The target was large ribosomal subunit protein uL13 from Archaea.

Target sequence: MKMTTVIDATDTIMGRLASGIAKRLLMGEHIVVVNAERAVIVGRKEEILKSYKQTYDRGHRYMGPFYPRMPHLIFKRTVRGMLPRQTAKGKGALQHLLVHLGVPEQLKDAKLEVPEEFRADVIKQKVVRLEDISKFLGWVPVK

Starting minibinder sequence: DERKRAIAFLEFILDLVIRFKRFAEEDPEEGKRRLEDFKDALEDDKHQFVHMYPGYEKYFDEIVEYANQ

The two are predicted to dock like this:
């Protein structure tokens, strides 16, 4: 049976967690992320929202008009950008990652890894949750 | 329910395809440069979608087919 790690993204800094996930995927690990919408980005809210809105609306030549607005896809695309997609190893690595909103019923009893090294202090730091970015871009949660 | 979530995902994918097509019409040279990466990203999205909503794969395929037009 493949070793599958279930990671709780709640209050984790998305970019740092994604980098860690990318490394583990390249080592052959199979990873499922839950609560992806609860991941955070550290920084000033208005600046972060403006940046994502600009990329989403106009299509940035470098970042493109193809930026998703659903939280789990934003997260997966962040990891995708950290993999060496020009190699077979990098292309295959992303297929070992699944990203979910909340915790799917199939995983309700799974042991969750909480990546403390990537957690933000949401009380002391200015953060924006991925779900709030998505809603700002026009995402309407289903369920 | 699962059907509503699958439809919402598909509507999002269609939106991405429509926006890519518009981008490529406005800047054909850059559209050509990004085409392979865009298709690769759709395959990654398909992998995620089929895992979440087995039984709805044909609708994703229809959107990909439209993207190739």
């Amino acid at each position: 049976m493949k070793m599958t790690t279930v990671i709780d993204a709640t209050d984790t800094i998305m970019g740092r967690l994604a980098s860690g996930i990318a490394k583990r995927l390249l080592m052959g690990e199979h990873i499922v992320v839950v609560n992806a919408e609860r991941a955070v980005i550290v920084g000033r809210k208005e600046e972060i929202l403006k940046s994502y809105k600009q990329t989403y609306d106009r299509g940035h030549r470098y970042m493109g008009p193809f930026y998703p607005r659903m939280p789990h896809l934003i997260f997966k695309r962040t990891v995708r950008g950290m993999l060496p997609r020009q190699t077979a190893k990098g292309k295959g690595a992303l297929q070992h990652l699944l990203v979910h909103l909340g915790v799917p019923e199939q995983l309700k009893d799974a042991k969750l890894e909480v990546p403390e090294e990537f957690r933000a202090d949401v009380i002391k730091q200015k953060v924006v949750r991925l779900e709030d970015i998505s809603k700002f871009l026009g995402w309407v949660p289903v369920k | 329910d699962e059907r509503k979530r699958a439809i919402a995902f598909l509507e999002f994918i269609l939106d991405l395809v429509i926006r890519f097509k518009r981008f490529a019409e406005e800047d054909p040279e850059e559209g050509k440069r990004r085409l392979e990466d865009f298709k690769d990203a759709l395959e990654d999205d398909k992998h995620q979608f089929v895992h979440m909503y087995p039984g709805y794969e044909k609708y994703f395929d229809e959107i990909v087919e439209y993207a190739n037009q």

All structures and binding outcomes described here were computed, and none was measured.

## Step 1: F38E

Binder residue F38, in helix 2, rested against F66 in a target loop. With glutamate in its place, predicted affinity was essentially unchanged. E38 packed on the target's P65 and hydrogen-bonded to the F66 backbone. Binder L16, D37 and A41 gained contacts, while R19 and R34 lost some. These exchanges may have cancelled out, and the starting design was kept.

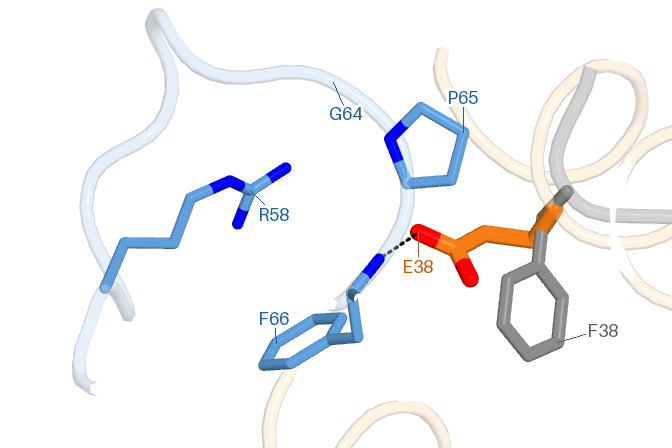
F38E near target P65 and F66, with the old side chain gray, the new one orange and target residues blue. Only one of the repeated predictions is pictured each time, with dashes for its possible hydrogen bonds; the text goes by what most predictions agree on, which may be fewer bonds.

## Step 2: F9R/F12S/R19F/F38W

In binder helix 1, F9 touched the target's M70 and L73, F12 covered P68, R69, M70 and L73, and R19 lay against Y56 and P65, hydrogen-bonding to the P65 backbone. Binder F38 met target F66. Computed binding went down when all four changed, and the variant was dropped. It could not be placed reliably on the target. Lost packing or the lost hydrogen bond may have contributed, but no single change could be blamed.

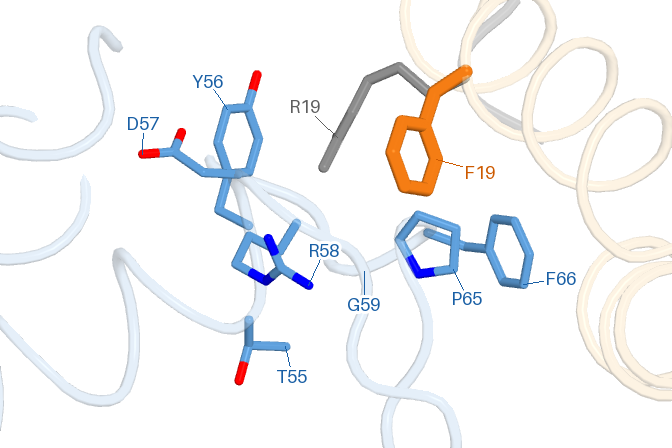
R19F near target Y56, P65 and F66, with the variant laid onto the earlier design's pose.

## Step 3: L16V

L16, in binder helix 1, packed against the target's F66 and Y67. The valine variant was expected to be a much weaker binder and was discarded. Its position on the target was uncertain. Valine is shorter than leucine and less favorable in a helix, so it may have fallen short of the aromatic loop or unsettled helix 1.

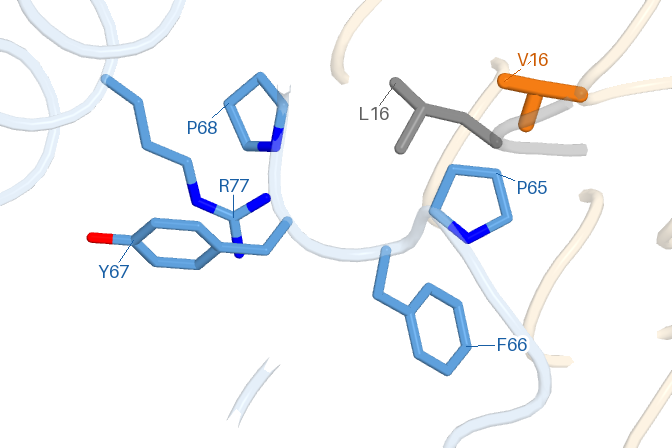
L16V near target F66, Y67 and P68.

## Step 4: M52F

M52, in binder helix 2, leaned on the target's H72. Phenylalanine came out far behind in the prediction, so methionine stayed. No dependable binding arrangement emerged. A rigid ring might have fitted poorly where a flexible chain had been, though one contact hardly explained so large a loss.

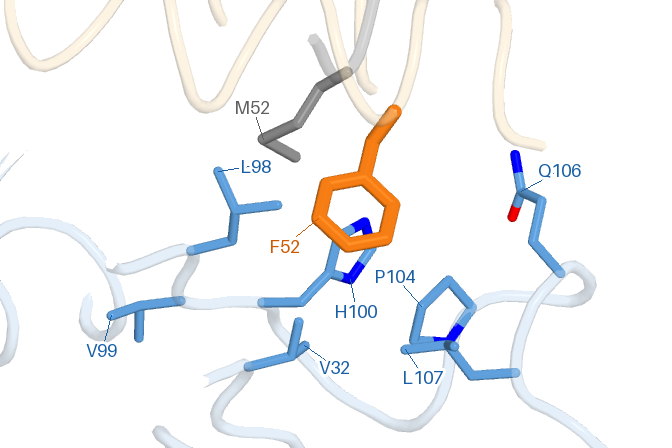
M52F near target L98, V99 and H100.

## Step 5: R19Y

This change replaced only the binder arginine that packed on target Y56 and P65 and bonded to the P65 backbone. Predicted affinity was much lower, and the change was rejected. The modelled complex was too uncertain to show new contacts. Tyrosine probably could not reproduce the way arginine's long, flexible chain brought hydrogen-bond donors to the loop.

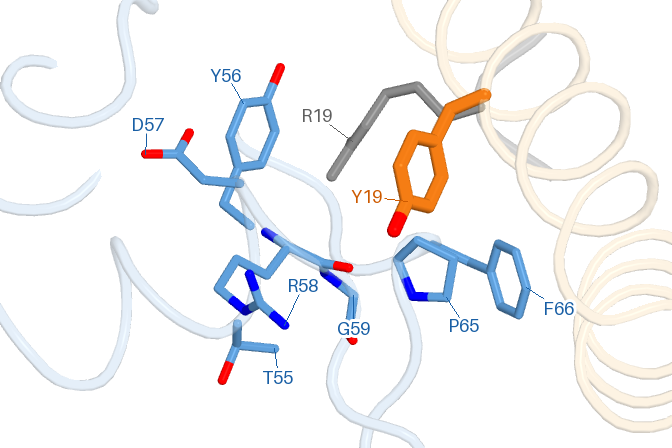
R19Y near target Y56, P65 and F66, with the variant laid onto the earlier design's pose.

## Step 6: E30F

E30, in binder helix 2, only grazed the target's R61. With phenylalanine there, computed binding fell sharply, and the variant was set aside. It had no well-defined place on the target. So slight a contact did not account for the result, although attraction between glutamate and arginine can act without close packing.

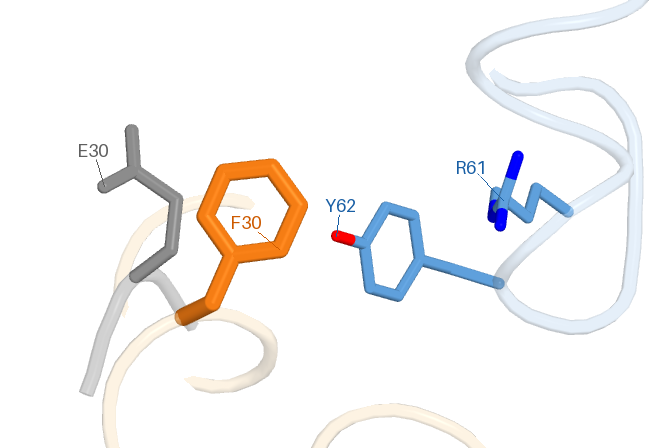
E30F near target R61 and Y62.

## Step 7: R34T

R34, in binder helix 2, hydrogen-bonded to the backbone of target H60 and R61 and packed against R61, Y62 and F66. The threonine variant was predicted to bind far worse and was not retained. How it would sit on the target was unclear. Short, branched threonine probably lacked the reach to maintain these loop contacts.

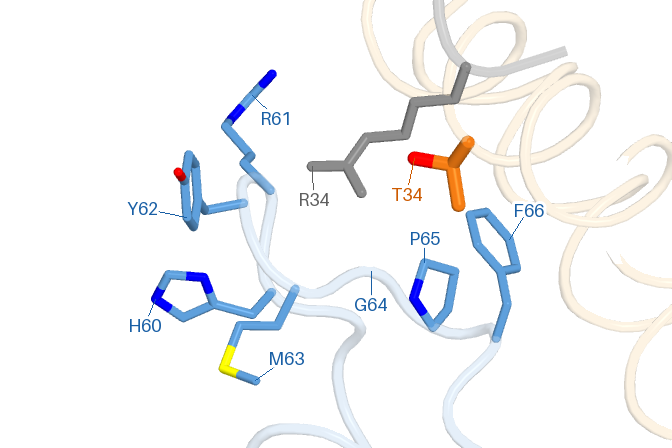
R34T near target H60, R61, Y62 and F66, with the variant laid onto the earlier design's pose.

## Step 8: E30Q

Binder E30, at the fringe of target R61, was next replaced by glutamine, which has nearly the same shape but no charge. This variant came out far behind in the prediction and was also dropped. It yielded no trustworthy complex. Since two very different neutral residues both caused large losses, the negative charge seemed to be what mattered.

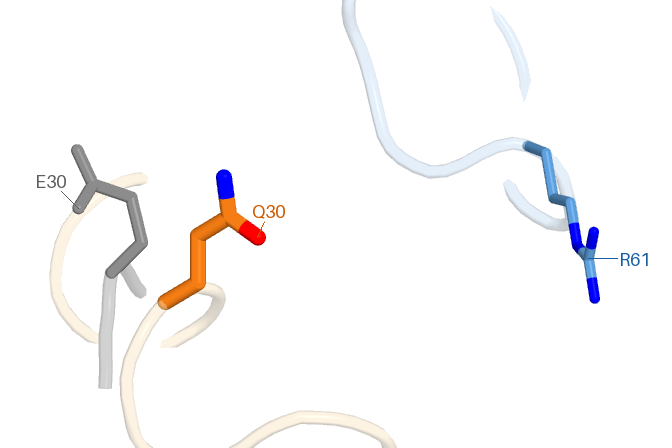
E30Q near target R61.

## Step 9: R5M/F12Y/D15E/D37N

In binder helix 1, R5 touched the target's V142 and K143, F12 covered P68 through M70 and L73, and D15 hydrogen-bonded to Y56. In helix 2, D37 made a salt bridge and a backbone hydrogen bond with target R80. Predicted affinity was lower for the combination, which was abandoned. Its placement was unresolved. Asparagine could not have kept the salt bridge, but that was only one of four possible causes.

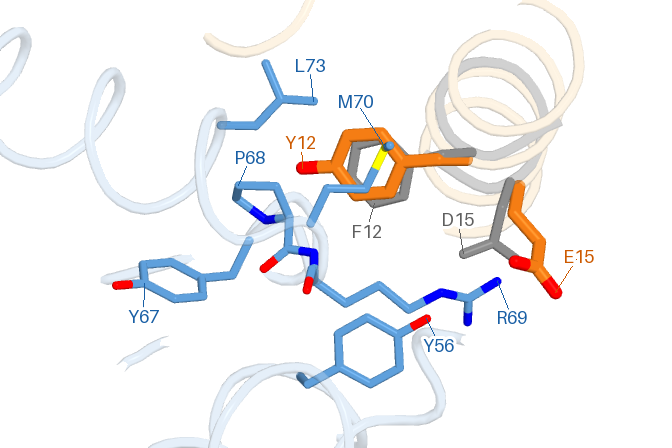
F12Y/D15E near target Y56, R69 and M70, with the variant laid onto the earlier design's pose.

## Step 10: F20I

F20, in binder helix 1, was one of several side chains gathered around the target's F66. With isoleucine, the design was expected to be a weaker binder, so phenylalanine remained. No reliable contacts could be assigned. Isoleucine kept the nonpolar character, suggesting that the size or flat shape of the ring was useful here.

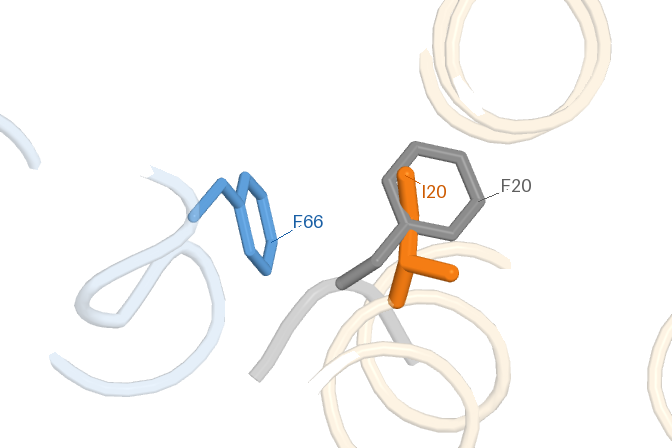
F20I near target F66.

## Step 11: F9Y/R34Y/D40E/A41D

Binder F9 packed on target M70 and L73, and binder R34 held the loop at H60, R61, Y62 and F66. Farther along binder helix 2, D40 formed salt bridges with target R80 and R85, while A41 just brushed R77 and R80. Computed binding went down, and the starting design remained the best design so far. The variant found no convincing position. Losing arginine 34 may have contributed, as in step 7, but the changes could not be separated.

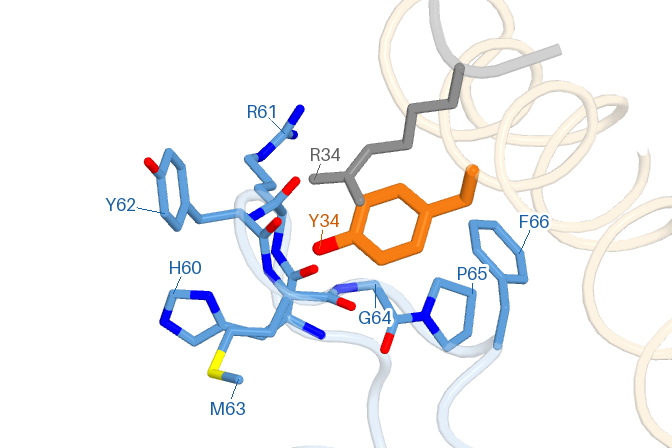
R34Y near target H60, R61, Y62 and F66, with the variant laid onto the earlier design's pose.

## Step 12: K32E

K32, in binder helix 2, had no lasting contact with the target. Reversing its charge gave higher predicted affinity, and this became the best design so far. E32 made no lasting contact either. Elsewhere, binder K4 met target V142, and the salt bridge to target R85 passed from D40 to D37. Binder R34 lost its bond to target R61 and its packing on Y62. These shifts did not clearly explain the gain, but a more negative binder may have suited a site rich in arginine and lysine.

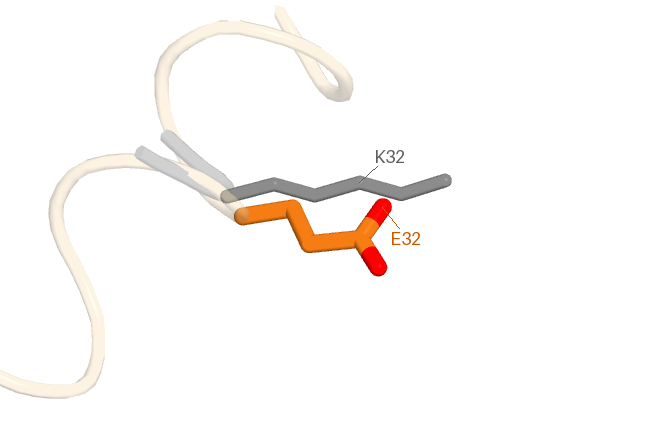
K32E, with no target residue close enough to be drawn.

## Step 13: R5E

In the design carrying K32E, binder R5 packed on target V142 and hydrogen-bonded to the K143 backbone. The glutamate variant was predicted to bind worse and was not adopted. E5 still touched V142, but the hydrogen bond disappeared, as did the packing of binder K4 on V142 and of F9 on target M70. Glutamate's side chain cannot donate that bond, so added negative charge apparently did not make up for a specific lost contact.

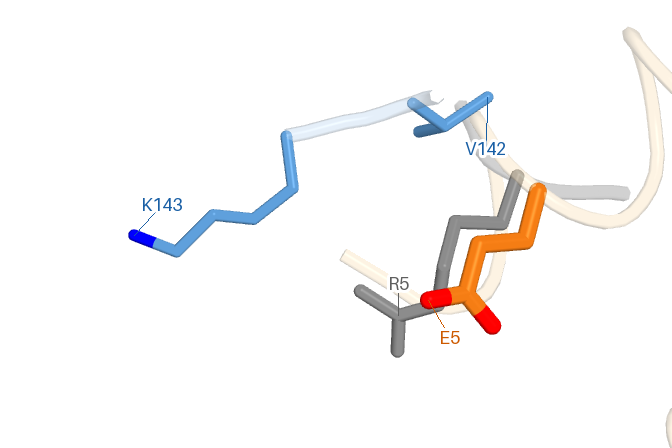
R5E near target V142 and K143.

## Step 14: R19M

Binder R19 now packed on target Y56 and bonded to its backbone, while lying close to the like charge of target R69. Methionine lowered computed binding greatly, and arginine was retained. The variant could not be positioned with confidence. Methionine removed the possible repulsion and kept a long, flexible chain, so arginine's hydrogen bonding was probably the more valuable property, consistent with step 5.

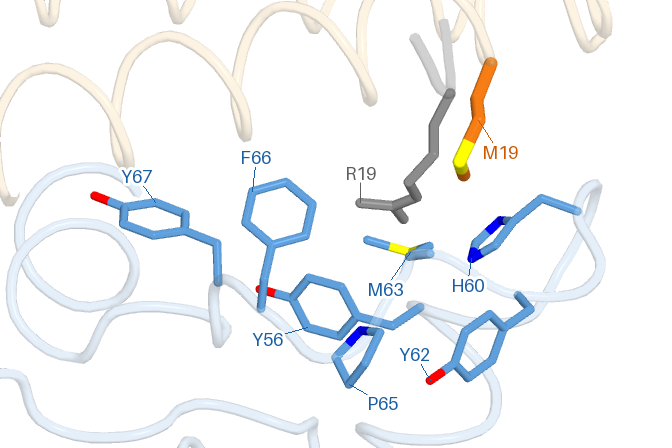
R19M near target Y56, P65, F66 and Y67.

## Step 15: M52E

Binder M52, still resting on target H72, was changed to glutamate. The result was expected to be a far weaker binder and was not carried forward. No credible complex was obtained. Both single replacements at this position had lost heavily, so methionine's packing may have mattered in these designs, though the contacts offered no firm explanation.

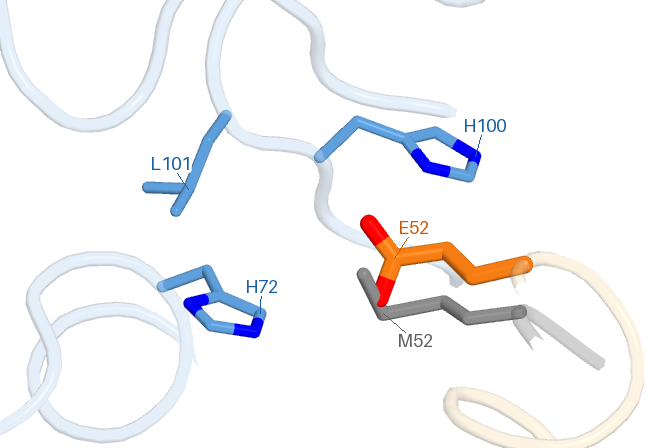
M52E near target H72 and H100.

## Step 16: F12E

At this stage binder F12 lay against the target's R69, M70 and W139. Glutamate came out ahead in the prediction, joining K32E in the best design so far. E12 packed on target P68, R69 and M70 and formed both a salt bridge with R69 and a hydrogen bond to its backbone, although binder K4 lost touch with V142. Glutamate probably helped by keeping much of the packing while pairing with a charge that phenylalanine could only cover.

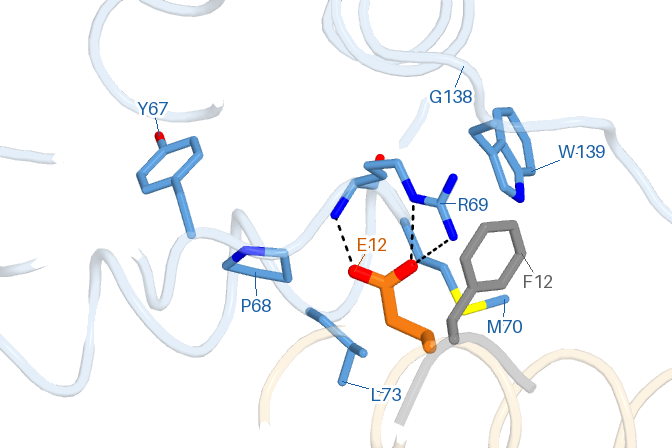
F12E near target P68, R69, M70 and W139.

## Step 17: H47Q

H47, in binder helix 2, packed on the target's Q95 and hydrogen-bonded to its backbone. With glutamine, predicted affinity stayed about level, so the best design so far kept histidine. Q47 preserved both contacts and added a hydrogen bond to target K76. That bond may have added little, since exposed polar groups can also bond with water.

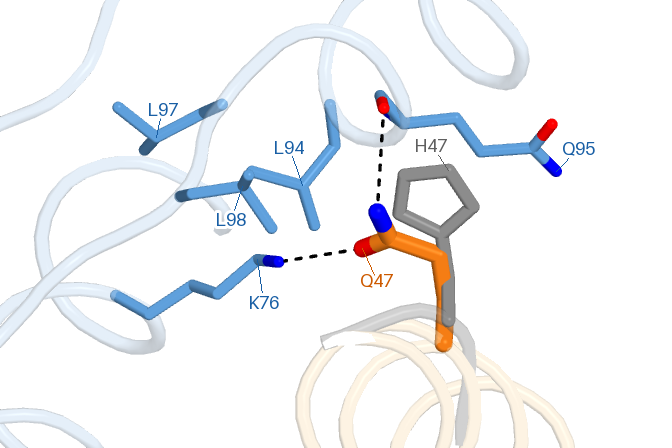
H47Q near target K76 and Q95.

## Step 18: K4E/E12K/I13V/Q48I

Binder K4 and I13 made only glancing contact with target V142 and L73, respectively. Binder E12 packed on P68 through M70 and paired with R69, while Q48, in helix 2, hydrogen-bonded to target K76 and the V99 backbone and packed on K76 and L98. Computed binding dropped steeply, and the set was rejected. The variant's placement was unreliable. Lysine facing R69 and an isoleucine unable to make glutamine's bonds were plausible causes, but neither was tested alone.

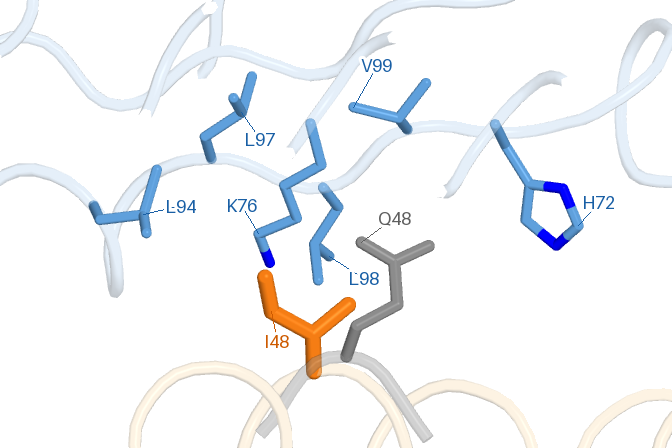
Q48I near target K76, L98 and V99, with the variant laid onto the earlier design's pose.

## Step 19: D37E/A41I/H47Q/M52E

All four changes lay in binder helix 2. D37 formed salt bridges with target R80 and R85 and a backbone hydrogen bond with R80, A41 packed on R80, H47 held Q95, and M52 touched H72. The combination was predicted to bind better and became the best design so far.

E37 kept only the R80 salt bridge, I41 packed on both R77 and R80, Q47 added the bond to K76, and E52 rested on target H100. Binder L16 lost contact with target P68, and binder D40 and D45 lost their salt bridges to R80 and R77. Isoleucine may have helped by covering the nonpolar stems of two arginines, but no change could be credited individually. On its own, H47Q had been neutral and M52E had greatly lowered predicted affinity in an earlier design, so the effect at position 52 probably depended on the surrounding sequence.

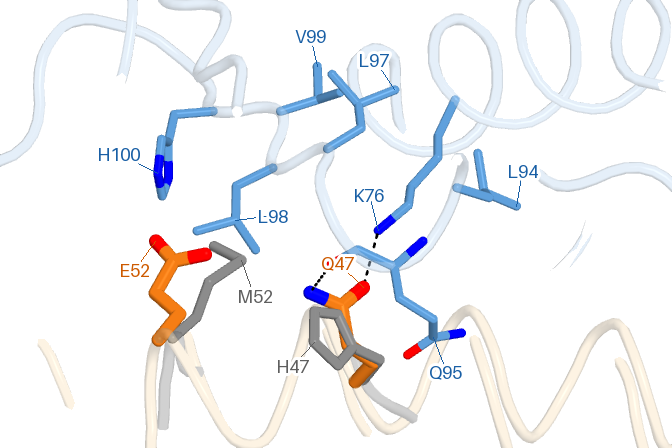
H47Q/M52E near target K76, Q95 and H100.

## What the predictions favored

The best design overall carried F12E/K32E/D37E/A41I/H47Q/M52E. Its predicted affinity was far higher than that of the starting design, and its interface was modelled with confidence.

Final sequence: DERKRAIAFLEEILDLVIRFKRFAEEDPEEGERRLEEFKDILEDDKQQFVHEYPGYEKYFDEIVEYANQ

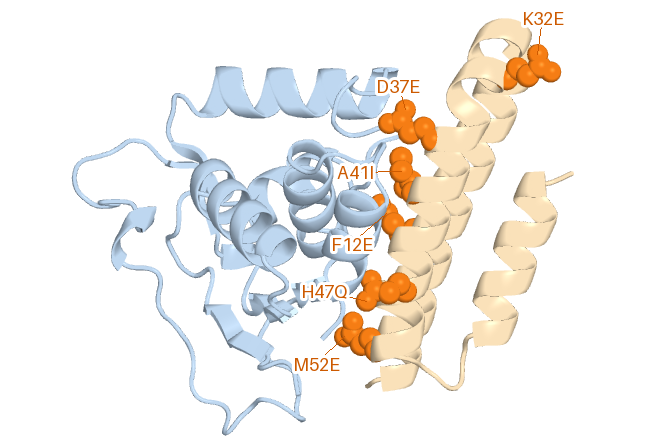
The final complex, with the target pale blue, the binder pale orange and side chains that differ from the start as orange spheres.

The predictions favored nonpolar packing around target F66, supplied by binder L16, F20, F23 and F38. Leucine was preferred to valine at 16 and phenylalanine to isoleucine at 20, while 38 tolerated glutamate. Beside this cluster, binder position 19 called for arginine, which bonded to the target loop's backbone. Arginine was also favored at 5 and 34, although R34 was not among the final contacts.

Acidic side chains suited the target's positive charges: binder E12 and D15 paired with R69, and E37 and D44 with R80, against which I41 also packed. Glutamate was favored at binder positions 30 and 32 despite little or no direct contact. Binder Q47 and Q48 supplied hydrogen bonds to target K76 and the backbone of Q95 and V99, though histidine did about as well at 47.

The changes to avoid, by these predictions, were shrinking binder L16 or F20, neutralizing E30, replacing arginines that bonded to the target backbone, and altering M52 on its own.